Fitting a nanobody to a bacterial acyl-CoA thioester hydrolase

How does a binder cover a nonpolar patch when charged groups crowd its edge? This site on an acyl-CoA thioester hydrolase from Pseudomonadota presents leucine, valine and aromatic side chains on its strands, beside loops rich in arginine and glutamate. Burying the first set is generally favorable, while the second needs polar partners in exchange for any water it loses. All structures here are computed, and every outcome reflects a model's assessment of the interface rather than a measurement.

Target sequence: MSETTAPAAPTEPRGDLCIRTLAMPADTNANGDIFGGWLLSQMDVGGGVFAAKVAKSRTVTVAIEAMNFRKAVYVGDLVSVYAHLVRIGRTSMTVRLEAWVVRRREEQPILVTDGNFTYVSIDDDGRPQPIKRDGAITT

Starting nanobody: QVQLVESGGGLVQPGGSLRLSCAASRSLSDFLLVGWYRQAPGKERESVASHLLGDGIDYADSVKGRFTISRDNAKNTVYLQMNSLKPEDTAVYYCTTIGLERLKRSWGQGTQVTVSS

Numbering runs sequentially along each chain, without an antibody scheme. Each round modifies the current lead, the best design so far.

Round 1 combines p.Gly56Leu in the binder's CDR2 loop with p.Arg105Tyr in CDR3, and the modelled interface deteriorates sharply. Beforehand, binder Gly56 makes a backbone hydrogen bond to target Arg104, while binder Arg105 hydrogen-bonds to the backbone of target Glu106 and Glu107 and rests against the latter. The variant cannot be placed reliably, and this round alone cannot divide the blame. The starting design remains the current lead.

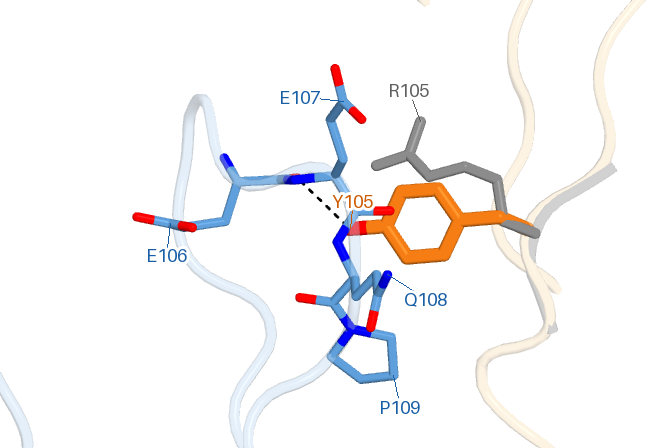
The p.Arg105Tyr replacement beside target Glu106 to Pro109, with the old side chain gray, the new one orange and target residues blue. Dashes in these pictures mark polar contacts in a single prediction; the description keeps to bonds found in a majority of the models.

Round 2 makes p.Arg105Tyr alone, and the deterioration is again large. No dependable pose emerges, so this replacement is damaging even with binder Gly56 intact. Arginine can donate several hydrogen bonds and complements an acidic loop, which a neutral tyrosine with one hydroxyl probably cannot match.

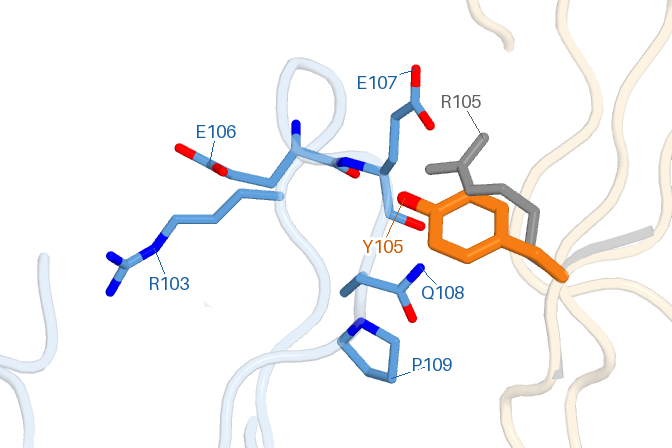
The p.Arg105Tyr variant laid onto the earlier pose, near target Arg103 and Glu106 to Pro109.

Round 3 introduces p.Gly54Pro in CDR2, and the modelled interface improves. Glycine only grazes target Leu22, whereas the proline ring sits against it. Added nonpolar surface and a stiffer loop may both help, apparently outweighing the loss of hydrogen bonds to target Arg104 from binder Ser50 and the backbone of binder Asp55. This variant becomes the current lead.

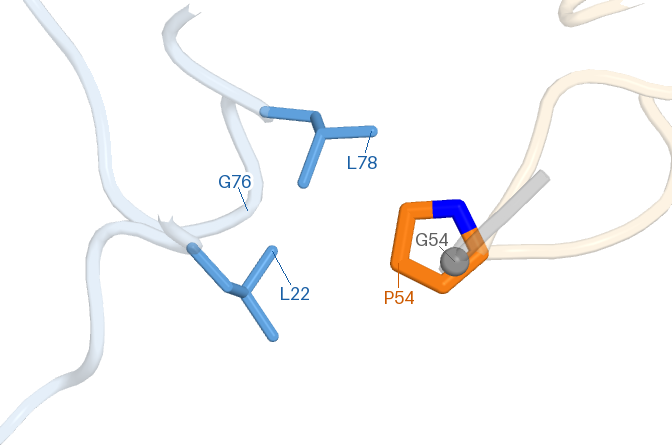
The p.Gly54Pro replacement with target Leu22, Gly76 and Leu78.

Round 4 applies p.Arg105Tyr to this new lead, and the modelled interface deteriorates severely. Without the arginine's bonds to the target's acidic loop, the binder's placement is again uncertain. The proline in CDR2 does not compensate.

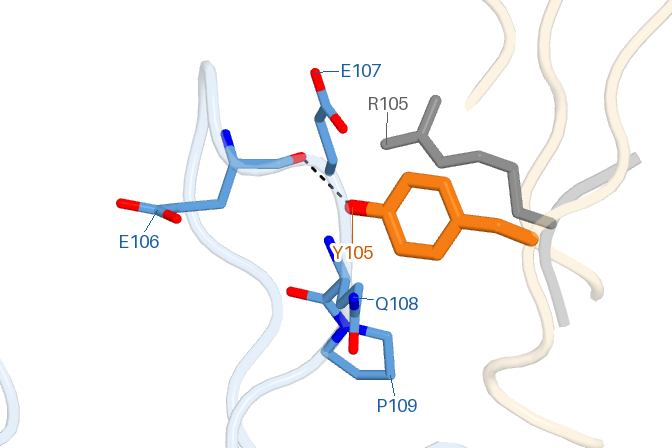
The p.Arg105Tyr replacement alongside target Glu106, Glu107, Gln108 and Pro109.

Round 5 tries p.Leu103Tyr in CDR3, bringing a steep deterioration. Binder Leu103 nestles among target Pro13, Tyr82, Trp100, Val102 and Pro109, a largely nonpolar cluster. Tyrosine may be too long or too polar for that space, although the variant yields no trustworthy pose in which to check. Leucine stays.

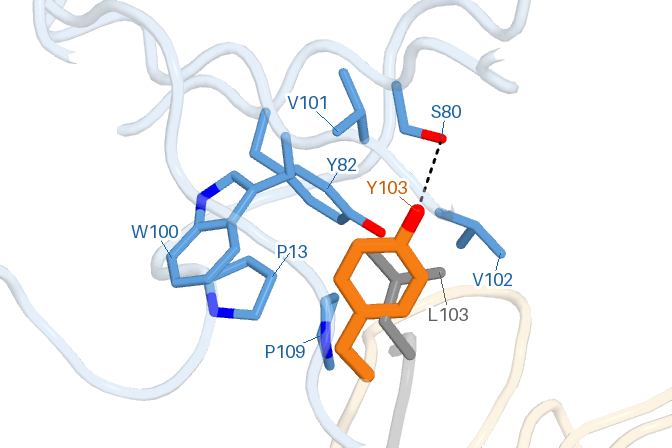
The p.Leu103Tyr replacement among target Pro13, Tyr82, Trp100, Val102 and Pro109.

Round 6 brings p.Ser50Asp to CDR2, and the modelled interface holds about level. Serine lightly brushes target Arg104, while aspartate hydrogen-bonds to the backbone of target Arg105. Binder Leu32 and Tyr37 gain contacts too, but binder Tyr59 loses its bond to target Arg105, and binder Leu52 and Pro54 lose their packing against target Val102 and Leu22, respectively. Gains and losses seem to cancel, and the replacement is not kept.

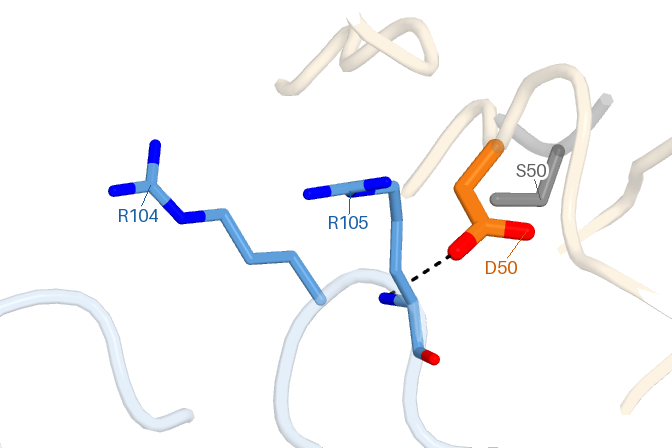
The p.Ser50Asp replacement beside target Arg104 and Arg105.

With p.Leu53Ile in CDR2, round 7 improves the modelled interface. Both side chains merely skim target Leu78, so their own contacts do not explain the gain. Elsewhere, binder Leu32 settles against target Arg20 and Leu78, and binder Leu52 also reaches Leu78, while binder Pro54 and Leu103 ease away from target Leu22 and Trp100, respectively. Isoleucine branches closer to the backbone and may reposition its neighbors. The current lead now carries Ile53 and Pro54.

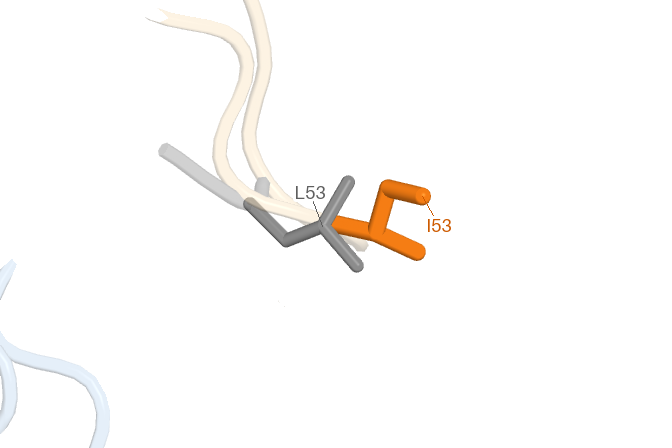
The p.Leu53Ile replacement, with no target residue near enough to be drawn.

Round 8 returns to p.Arg105Tyr, and the modelled interface deteriorates heavily. The arginine still holds the backbone of target Glu106 and Glu107 in the current lead, whereas the tyrosine variant finds no convincing position and is dropped.

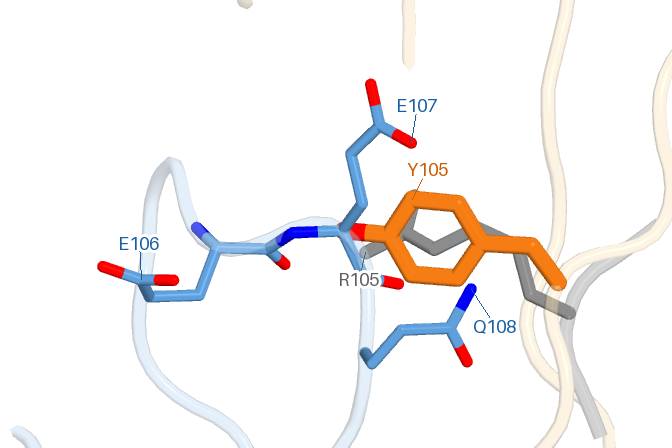
The p.Arg105Tyr variant superimposed on the earlier pose, with target Glu106, Glu107 and Gln108.

Round 9 pairs p.Lys104Arg with p.Arg105Tyr in CDR3, and a large deterioration follows. Binder Lys104 has no stable target contact, and the variant's contacts cannot be read with confidence. An arginine next door evidently does not stand in for binder Arg105, though its effect alone is unknown. Neither replacement is kept.

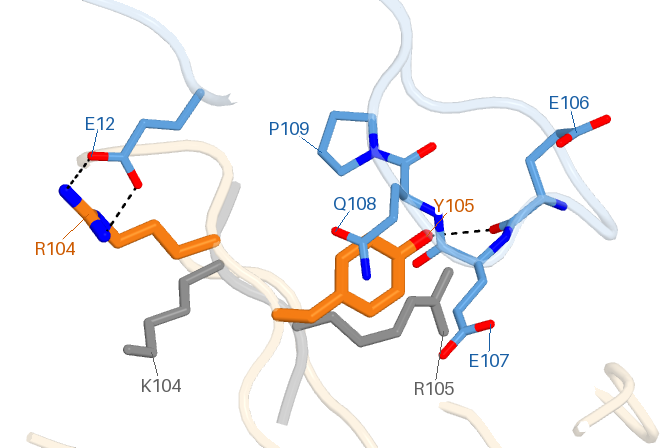
The p.Lys104Arg and p.Arg105Tyr replacements near target Glu12 and Glu106 to Pro109.

Round 10 makes p.Arg102Tyr in CDR3, and the modelled interface deteriorates greatly. Binder Arg102 hydrogen-bonds to the backbone of target Pro13 and Gly15 and lies against target Tyr82. Tyrosine makes only glancing contact with these residues and target Glu12. Its rigid ring probably cannot reproduce the way arginine bridges backbone carbonyls, and the current lead stands.

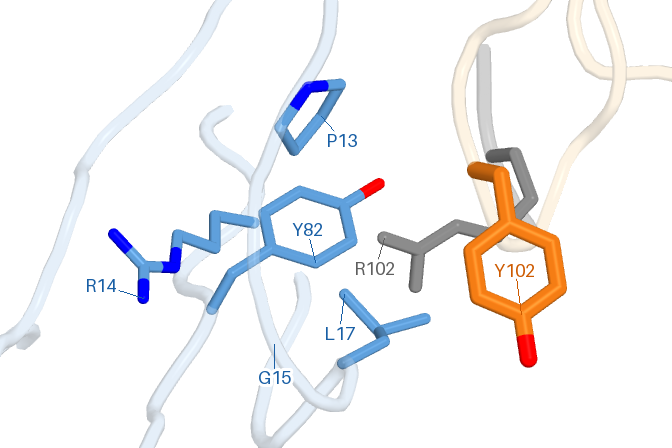
The p.Arg102Tyr replacement with target Pro13, Arg14, Gly15, Leu17 and Tyr82.

Round 11 combines p.Leu52Met in CDR2 with p.Leu100Ala in CDR3, and the modelled interface improves. Methionine keeps leucine's contacts with target Leu78 and Arg104 and adds target Val102, perhaps because its unbranched chain reaches farther. Binder Ala100 preserves the backbone hydrogen bond to target Arg20, which needs no large side chain, and binder Leu103 regains target Trp100. Neither replacement can be credited separately, and both enter the current lead.

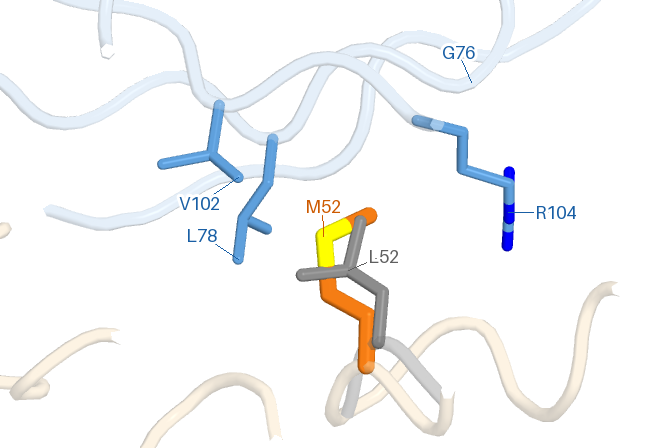
The p.Leu52Met replacement with target Gly76, Leu78, Val102 and Arg104.

In round 12, p.Ile98Val joins p.Arg105Tyr in CDR3, and the modelled interface deteriorates sharply. Binder Ile98 rests on target Val102, but the variant's pose is too uncertain to show whether the shorter valine does. Losing binder Arg105 could account for the result by itself. Both replacements are discarded.

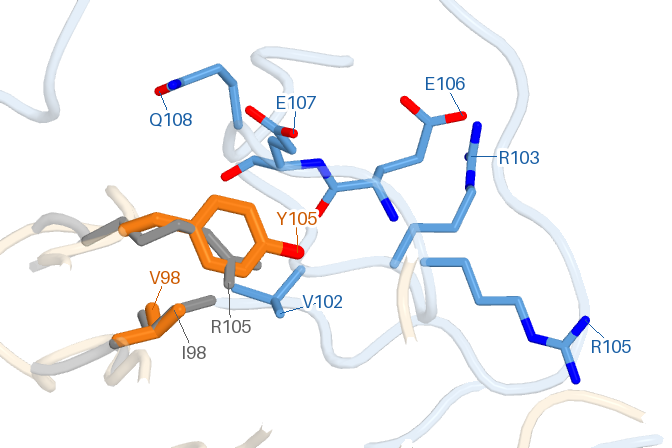
The p.Ile98Val and p.Arg105Tyr variant laid onto the earlier pose, near target Val102, Arg103 and Arg105 to Gln108.

Round 13 tests p.Arg105Tyr alone on the current lead, and the deterioration is large. This time the contacts are readable: tyrosine hydrogen-bonds to the backbone of target Glu106 and lies along target Glu107, Gln108 and Pro109. Binder Tyr37 gains a bond to target Glu106, while binder Asp55 loses its packing against target Arg104. The ring's broader contact apparently cannot repay the missing positive charge and bond to target Glu107, and arginine stays.

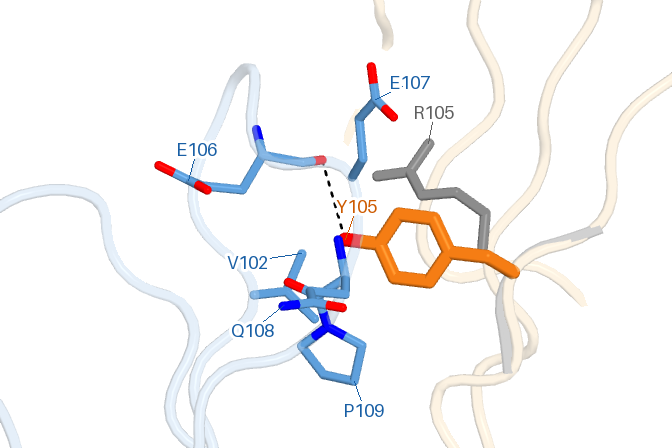
The p.Arg105Tyr replacement with target Val102 and Glu106 to Pro109.

Round 14 couples p.Gly56Pro in CDR2 with p.Arg105Tyr, and the modelled interface deteriorates. Binder Gly56 grazes target Arg104, whereas proline has no consistent partner. The tyrosine lies along target Glu106 to Pro109 without the arginine's hydrogen bonds, though binder Tyr37 again bonds to target Glu106. The setback is milder than with tyrosine alone, for reasons the contacts do not reveal, and the current lead is retained.

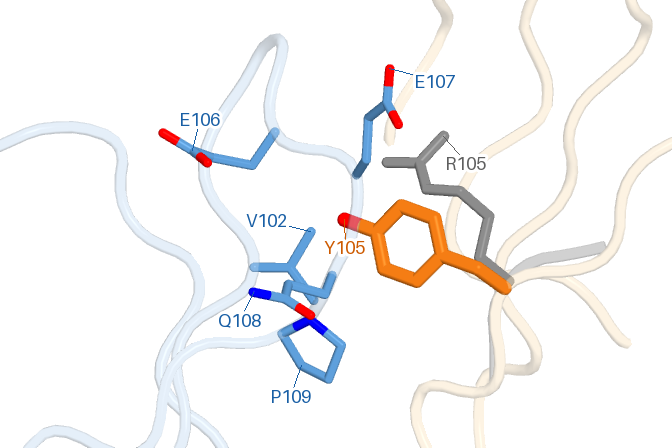
The p.Arg105Tyr replacement near target Val102, Glu106, Glu107, Gln108 and Pro109.

Round 15 makes the reversal p.Pro54Gly, leaving the modelled interface essentially unchanged. Proline by now rests on target Leu78, while glycine just brushes target Leu22. Binder Asp55 loses its packing against target Arg104, but binder Ile53 takes up the Leu78 contact. Proline's earlier advantage thus seems to depend on its neighbors. The current lead keeps Pro54.

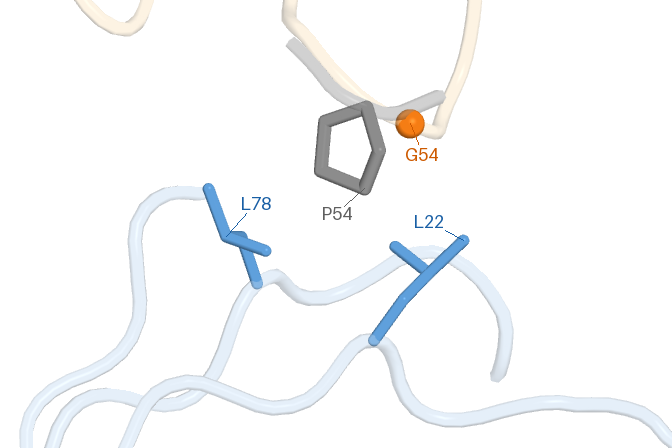
The p.Pro54Gly replacement beside target Leu22 and Leu78.

The best design is the one from round 11, carrying p.Leu52Met, p.Leu53Ile, p.Gly54Pro and p.Leu100Ala. Its modelled interface is confidently predicted and greatly improved over the start.

Final nanobody: QVQLVESGGGLVQPGGSLRLSCAASRSLSDFLLVGWYRQAPGKERESVASHMIPDGIDYADSVKGRFTISRDNAKNTVYLQMNSLKPEDTAVYYCTTIGAERLKRSWGQGTQVTVSS

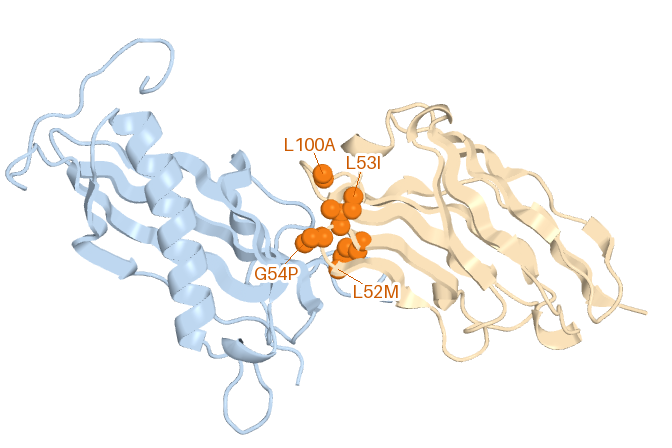
The whole final complex, with the target pale blue, the binder pale orange and side chains that differ from the start as orange spheres.

Against this target, the predictions favor a CDR3 with arginines at 102 and 105 to bond to the target's loop backbones, and leucine at 103 to fill the nonpolar cluster. They strongly disfavor tyrosine at each of these positions. Binder residues 100 and 101 hydrogen-bond through their backbones, and alanine suffices at 100.

Over target Leu78 and Val102, the favored design places nonpolar binder residues Leu32, Met52 and Ile98. Isoleucine is preferred to leucine at binder position 53, and in that setting position 54 accepts proline or glycine. Around the edge, binder Arg45, Asp55 and Asp58 form salt bridges with target Glu107, Arg104 and Arg105, respectively, although no round replaces them. Overall, the predictions favor preserving the CDR3 anchors while refining the nonpolar fit of CDR2.